The binder covered a patch where two helices and neighbouring strands of the target meet, a nonpolar surface bordered by arginines. The target was a FeoA-like domain from Planctomycetota, a fold associated with ferrous iron transport. All structures and outcomes described here were computed, not measured.

Target sequence: MIAELALDRCGSNSAEIVRLDLPENCASRLKALGLFEGQLVQLSRRGNPLILKAAGSRIAVAGEIAQQIFVRATDG

Starting nanobody, numbered sequentially along its chain: QVQLQESGGGLVQAGGSLRLSCAASGSTVSNYALGWYRQAPGKEREFVAGILNAEITEYADSVKGRFTISRDNDTVYLQMNSLKPEDTAVYYCAALPALVFNFYSDPDYWGQGTQVTVSS

Co-folded model of the target and the binder:
């Protein structure tokens, strides 16, 4: 199994969300935007903020939030 | 709390230009991305352009190349060039939390809107 890592440390352009290590109110906002466990994402912009593409939507995530989103690189 | 006040709307002939302004106020304005949305009669409100800072901007495809968004601290501007009758709408300024946002989702705060009318 490929090791999970924080989203802001992911070098791949594609990843799968495996875990959100965030307070409930923040995690709920992420999930409402389509960022939930199992969701495939593309990293469109690195840095702060990160810009992700998930299911055709572009989502901006502050670097401090991205440090608490854990992913598995998919090299897709 | 964020309060938003739009200005600069009006009547203009097709091919003309207008510049909209949005004054954002409140103790936490720097924690928000700001965007412009519009609603034409009988249509749903749609995203136009958004800005977090000079490096992070986004435009709807229908306005890309014609509209330019910019931000000076708590004021956001929308320069609208090459206006078309299809751009006729009430334009709303809106604020989204900067920590995580999608300009196509519902903003946290809205202004009251300013009318833009583009005549043929």
């Amino acid at each position: 199994m490929i090791a999970e890592l924080a989203l802001d440390r992911c070098g791949s352009n594609s990843a799968e969300i495996v875990r959100l290590d965030l307070p409930e109110n923040c995690a709920s906002r992420l999930k409402a935007l389509g960022l939930f466990e199992g969701q495939l994402v593309q990293l469109s912009r690195r840095g702060n903020p990160l810009i992700l593409k998930a299911a055709g939507s572009r989502i901006a995530v502050a670097g401090e939030i991205a440090q608490q989103i854990f992913v598995r690189a998919t090299d897709g | 709390q964020v309060q938003l006040q739009e200005s600069g709307g009006g009547l203009v002939q097709a091919g003309g230009s207008l510049r909209l302004s949005c004054a954002a106020s409140g103790s936490t304005v720097s924690n928000y991305a700001l965007g412009w949305y519009r609603q034409a009669p009988g249509k749903e409100r749609e995203f136009v352009a958004g800005i977090l800072n000079a490096e992070i901007t986004e435009y709807a495809d229908s306005v890309k190349g014609r509209f330019t968004i910019s931000r000076d601290n708590d004021t956001v501007y929308l320069q609208m060039n090459s206006l078309k009758p299809e751009d006729t709408a009430v334009y709303y300024c809106a604020a989204l939390p900067a920590l995580v946002f999608n300009f196509y989702s519902d903003p946290d705060y809205w202004g009251q809107g300013t009318q833009v009318t583009v005549s043929s």

The binder's CDR3 loop lay against target helix residues Arg29, Leu30 and Leu33 and formed backbone hydrogen bonds with Ala60 and Ala62. Its CDR2 loop faced target Arg45, Pro49 and Arg58.

## Round 1: I56V and A98K

Binder Ile56 rested on target Arg45 and Pro49, while binder Ala98 grazed Ala62. Together, the changes were predicted to destabilize the complex and were dropped. No reliable binding geometry emerged, so the cause remained unclear.

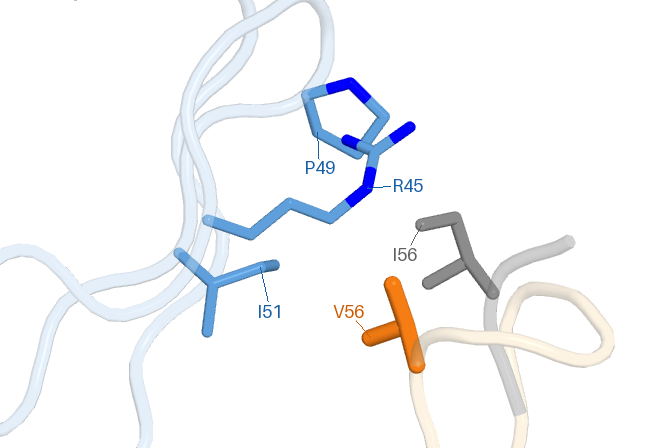
I56V near target Arg45 and Pro49, with the old side chain gray, the new one orange and the target's residues blue. Each close-up shows one of several predicted models, with close polar atoms joined by dashes; a bond that most other predictions lack is treated as absent in the text.

## Round 2: E58N and F101G

Binder Glu58 formed a salt bridge with target Arg58, and binder Phe101 met Ala60 through both packing and a backbone hydrogen bond. The variant was expected to bind less avidly than the starting design. Its placement was uncertain, but losing either the charge or the ring could have been costly.

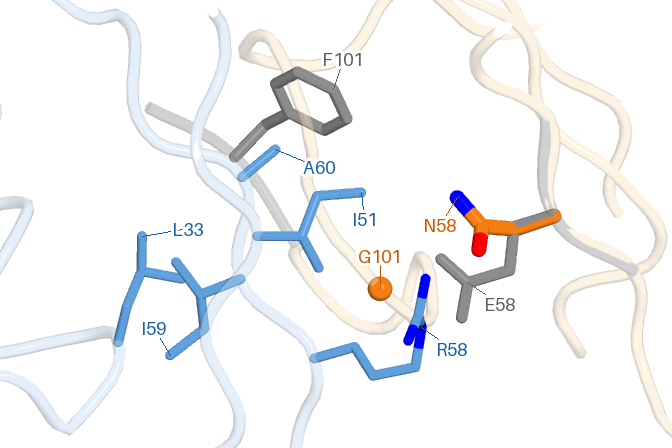
F101G and E58N, overlaid on the earlier pose, near target Arg58 and Ala60.

## Round 3: E55I and S105P

Binder Glu55 paired with target Arg45, and binder Ser105 brushed Leu33. Under these changes, the modelled interface became weaker, with no dependable pose. Isoleucine cannot form a salt bridge, and proline may have distorted CDR3.

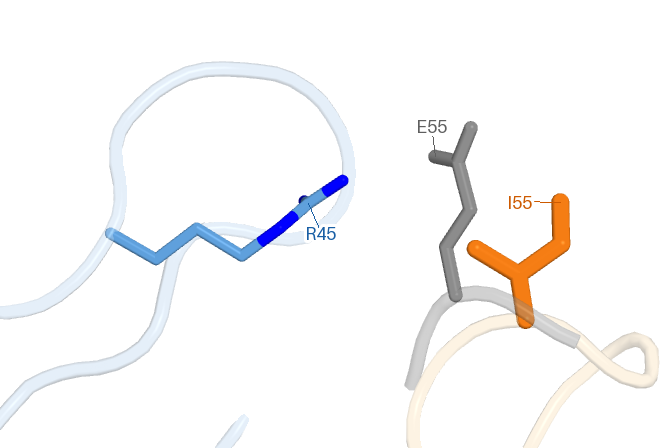
E55I, overlaid on the earlier pose, near target Arg45.

## Round 4: E55F and L99I

The Glu55 salt bridge was again removed. Binder Leu99 lay against target Ala62, Glu64 and Ile65 and hydrogen-bonded to the Ala62 backbone. When the binder carried both changes, its predicted affinity fell. Contacts could not be assigned; the lost charge or isoleucine's branch beside the backbone may have been responsible.

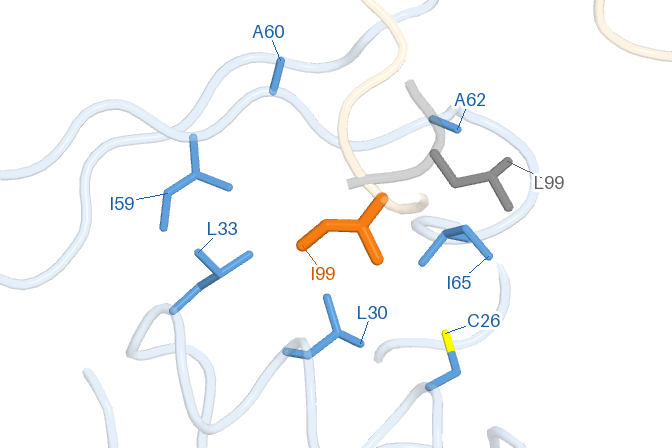
L99I near target Ala62 and Ile65.

## Round 5: V100F and Y104G

Binder Val100 nestled against target Arg29, Leu30 and Leu33, whereas binder Tyr104 had no consistent target contact. The pair was predicted to disfavor complex formation, and the starting design was retained. No trustworthy pose showed why, although glycine could have loosened the loop.

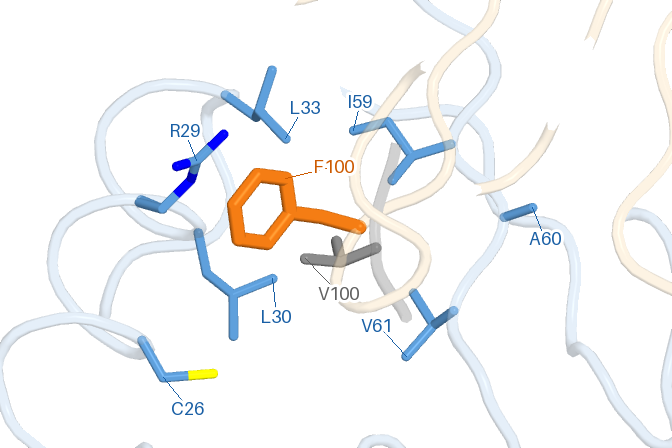
V100F near target Arg29, Leu30 and Leu33.

## Round 6: I56V and F101Y

Binder Ile56, on target Arg45 and Pro49, was shortened, and binder Phe101, on Ala60, gained a hydroxyl. These changes were predicted to stabilize the complex and were carried forward. Val56 kept only the Pro49 contact, while Tyr101 preserved both interactions with Ala60. The contacts did not explain the gain, but valine's tolerance here cast suspicion on A98K in round 1.

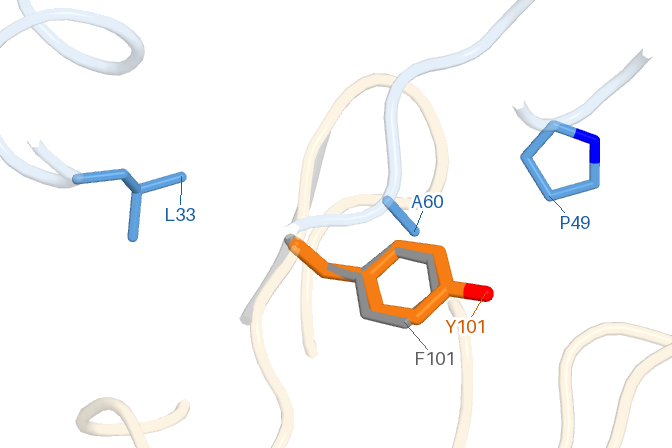
F101Y near target Leu33, Pro49 and Ala60.

## Round 7: V100R and Y101N

Binder Val100 sat against the target helix, and Tyr101 against the Ala60 strand. The variant was predicted to bind far less avidly than the best design so far. It had no clear pose. Arginine would presumably have brought positive charge among target leucines and near Arg29, while asparagine offered little packing surface.

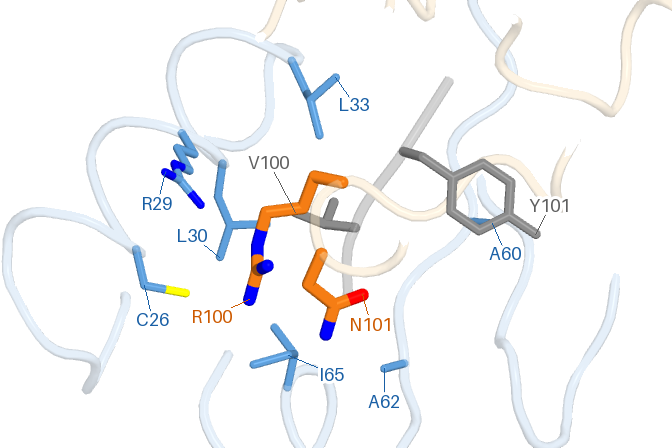
V100R and Y101N near target Arg29, Leu30, Leu33 and Ala60.

## Round 8: Y101R and N102K

Binder Tyr101 held target Ala60, and binder Asn102 lightly touched Leu33, Ser57, Arg58 and Ile59. Under these changes, the computed interface became much weaker. The binder could not be placed reliably, perhaps because two added positive charges suited the arginine-bordered site poorly.

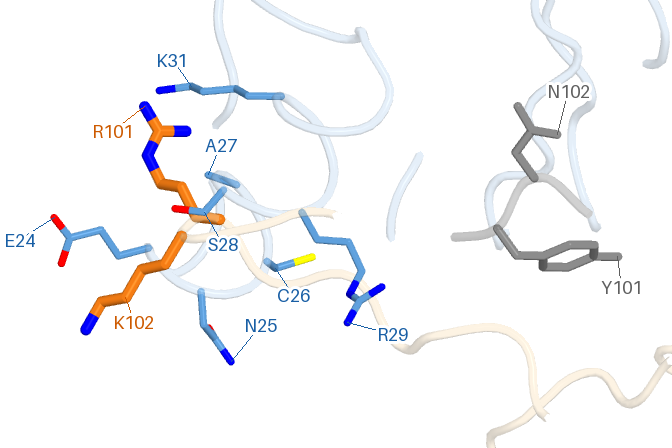
Y101R and N102K, overlaid on the earlier pose, with target Asn25, Cys26 and Arg29.

## Round 9: E58Q and A98S

By this stage binder Glu58 only skimmed target Arg58, as binder Ala98 did Ala62. With both replaced, predicted affinity fell sharply and the pose became uncertain. Such faint contacts did not account for the loss, although longer-range attraction to Arg58 may have mattered.

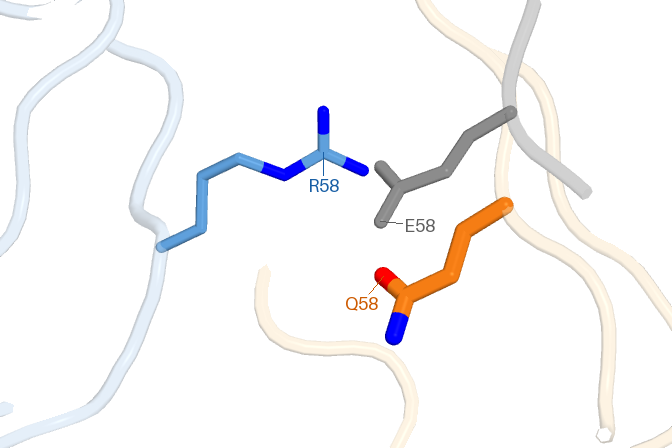
E58Q near target Arg58.

## Round 10: L52F and V100P

Binder Leu52 leaned on target Pro49, and Val100 on Arg29, Leu30 and Leu33. The changes were predicted to disfavor complex formation strongly, leaving no convincing pose. Phenylalanine may have crowded Pro49, or proline may have bent the backbone between the two hydrogen-bonding residues.

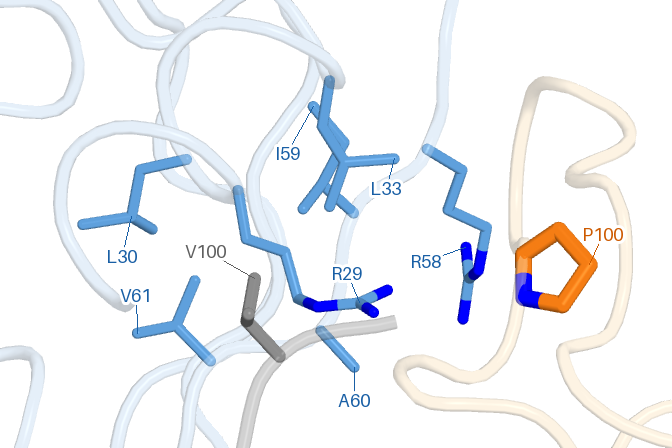
V100P, overlaid on the earlier pose, near target Arg29, Leu30 and Leu33.

## Round 11: L99M and Y101P

Binder Leu99 and Tyr101 supplied the backbone hydrogen bonds to target Ala62 and Ala60, with Leu99 also touching Glu64 and Ile65. Replacing them greatly destabilized the modelled complex. No firm pose was found. Proline lacks an amide hydrogen and plausibly disrupted the backbone pairing, though methionine's effect could not be separated.

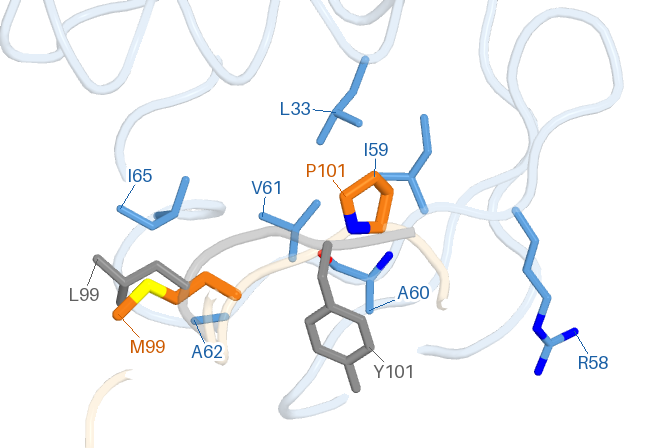
L99M and Y101P, overlaid on the earlier pose, near target Ala60, Ala62 and Ile65.

## Round 12: P97D

Binder Pro97 lay against target Arg29. The P97D variant was expected to bind more avidly than the best design so far, and replaced it. Asp97 made only marginal contact with Arg29, so the benefit may have come from nearby negative charge or a freer backbone.

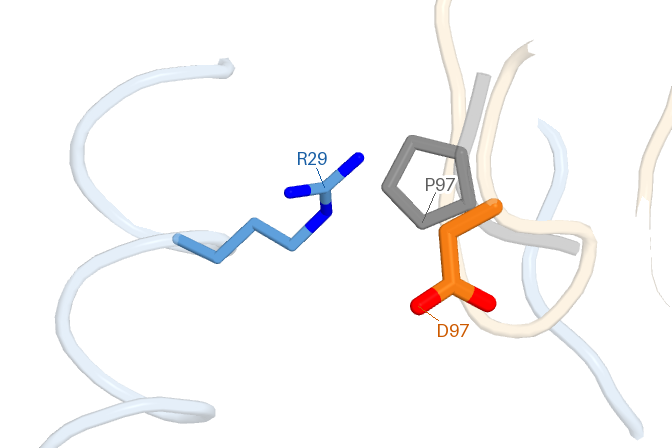
P97D near target Arg29.

## Round 13: L52F and V100L

Binder Leu52 contacted target Pro49, and Val100 now touched just Leu30 and Leu33. Under these changes, the predicted interface became far weaker, without a credible pose. L52F had also featured in round 10, which made it a suspect, but it was never tested alone.

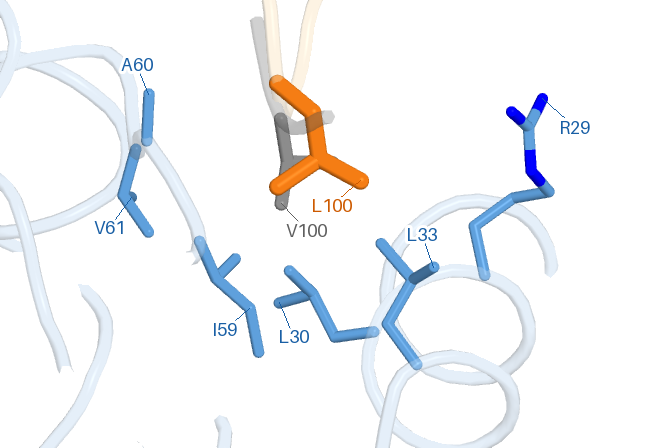
V100L near target Leu30 and Leu33.

## Round 14: Y101E and D108Q

Binder Tyr101 covered target Ala60, and binder Asp108 formed a salt bridge with Arg29. When the binder carried both changes, its computed affinity dropped steeply. Its position was unresolved; charge against the nonpolar alanine and loss of the ion pair were both plausible causes.

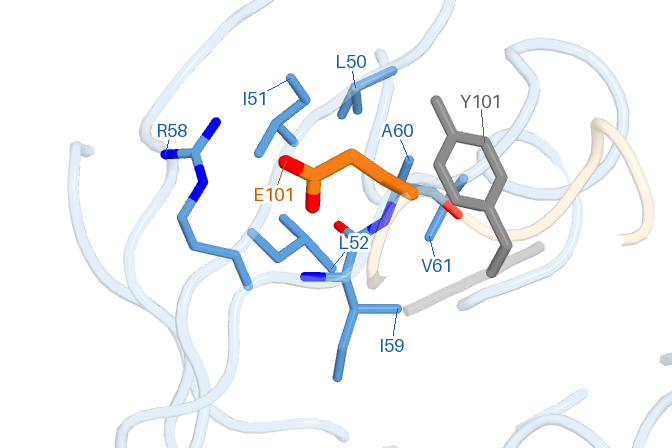
Y101E, overlaid on the earlier pose, near target Ile59, Ala60 and Val61.

## Round 15: L99V

Binder Leu99 touched target Glu64 and Ile65 while bonding to the Ala62 backbone. L99V was predicted to disfavor complex formation strongly and gave no reliable pose. This single change isolated the importance of position 99. Valine, like isoleucine in round 4, branches next to the backbone and probably could not reproduce leucine's fit.

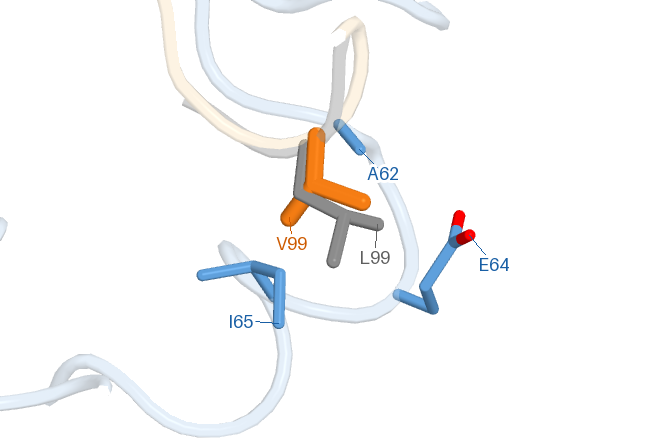
L99V near target Ala62, Glu64 and Ile65.

## Round 16: N53R and V100F

Binder Asn53 had no persistent target contact, and Val100 touched Leu30 and Leu33. The changes were predicted to stabilize the complex and were kept.

Phe100 reached target Cys26, Arg29, Leu30, Leu33, Val61 and Ile65, apparently filling a hollow between the helices. Arg53 hydrogen-bonded to the backbone of target Asn48, despite lying near the like-charged Arg45. The salt bridge to Arg29 passed from binder Asp108 to Asp97. Either change could have supplied the gain. The poorer result with V100F in round 5 may have reflected Y104G or the different surrounding sequence.

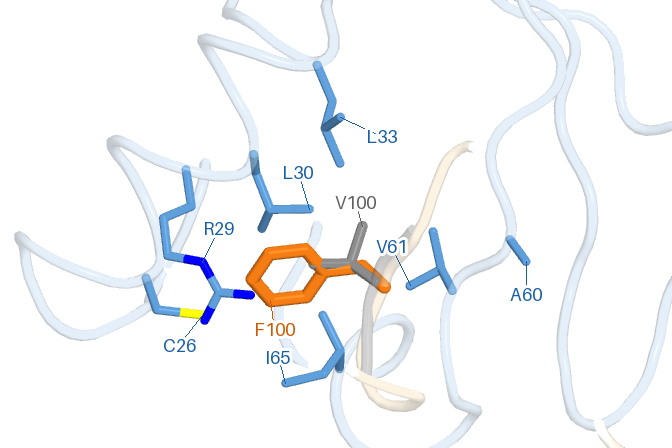
V100F near target Cys26, Arg29, Leu30, Leu33, Val61 and Ile65.

## Round 17: A98K and F100V

Binder Ala98 grazed target Ala62, while Phe100 spanned the hollow. The variant was predicted to bind less avidly than the best design so far and was set aside. Lys98 still only brushed Ala62, Val100 reached just Leu30, Leu33 and Ile65, and the Arg29 salt bridge returned to Asp108. Reduced packing was a plausible cause, although the lysine may have contributed.

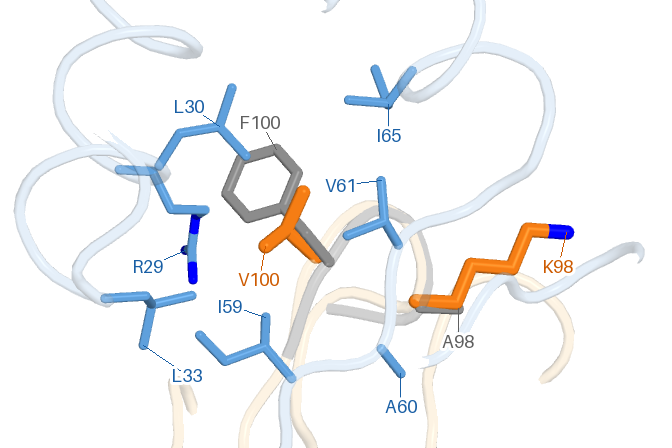
F100V and A98K near target Leu30, Leu33 and Ile65.

## What the predictions favor

The best design overall came from round 16 and carried N53R, I56V, P97D, V100F and F101Y. It was predicted to bind far better than the starting nanobody, with moderate confidence in its interface.

Final sequence: QVQLQESGGGLVQAGGSLRLSCAASGSTVSNYALGWYRQAPGKEREFVAGILRAEVTEYADSVKGRFTISRDNDTVYLQMNSLKPEDTAVYYCAALDALFYNFYSDPDYWGQGTQVTVSS

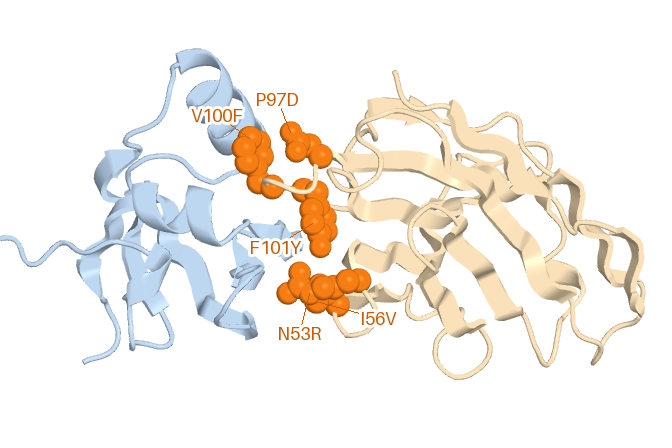
The final complex, with the target pale blue, the binder pale orange and side chains that differ from the start as orange spheres.

The predictions favored a nonpolar CDR3 core held by backbone hydrogen bonds to target Ala60 and Ala62. This meant leucine at binder position 99 against Ile65, phenylalanine at 100 between the helices, and an aromatic ring at 101 over Ala60. Around the core, they favored acidic residues at binder positions 97 and 58, facing target Arg29 and Arg58. Leu52 and Val56 provided aliphatic cover for target Pro49, and Arg53 reached the Asn48 backbone.

The clearest change to avoid was valine at binder position 99. Proline or charge at 100 or 101, phenylalanine at 52, lysine at 98 and removal of acids facing the target's arginines also accompanied weaker predicted binding, though only in paired changes.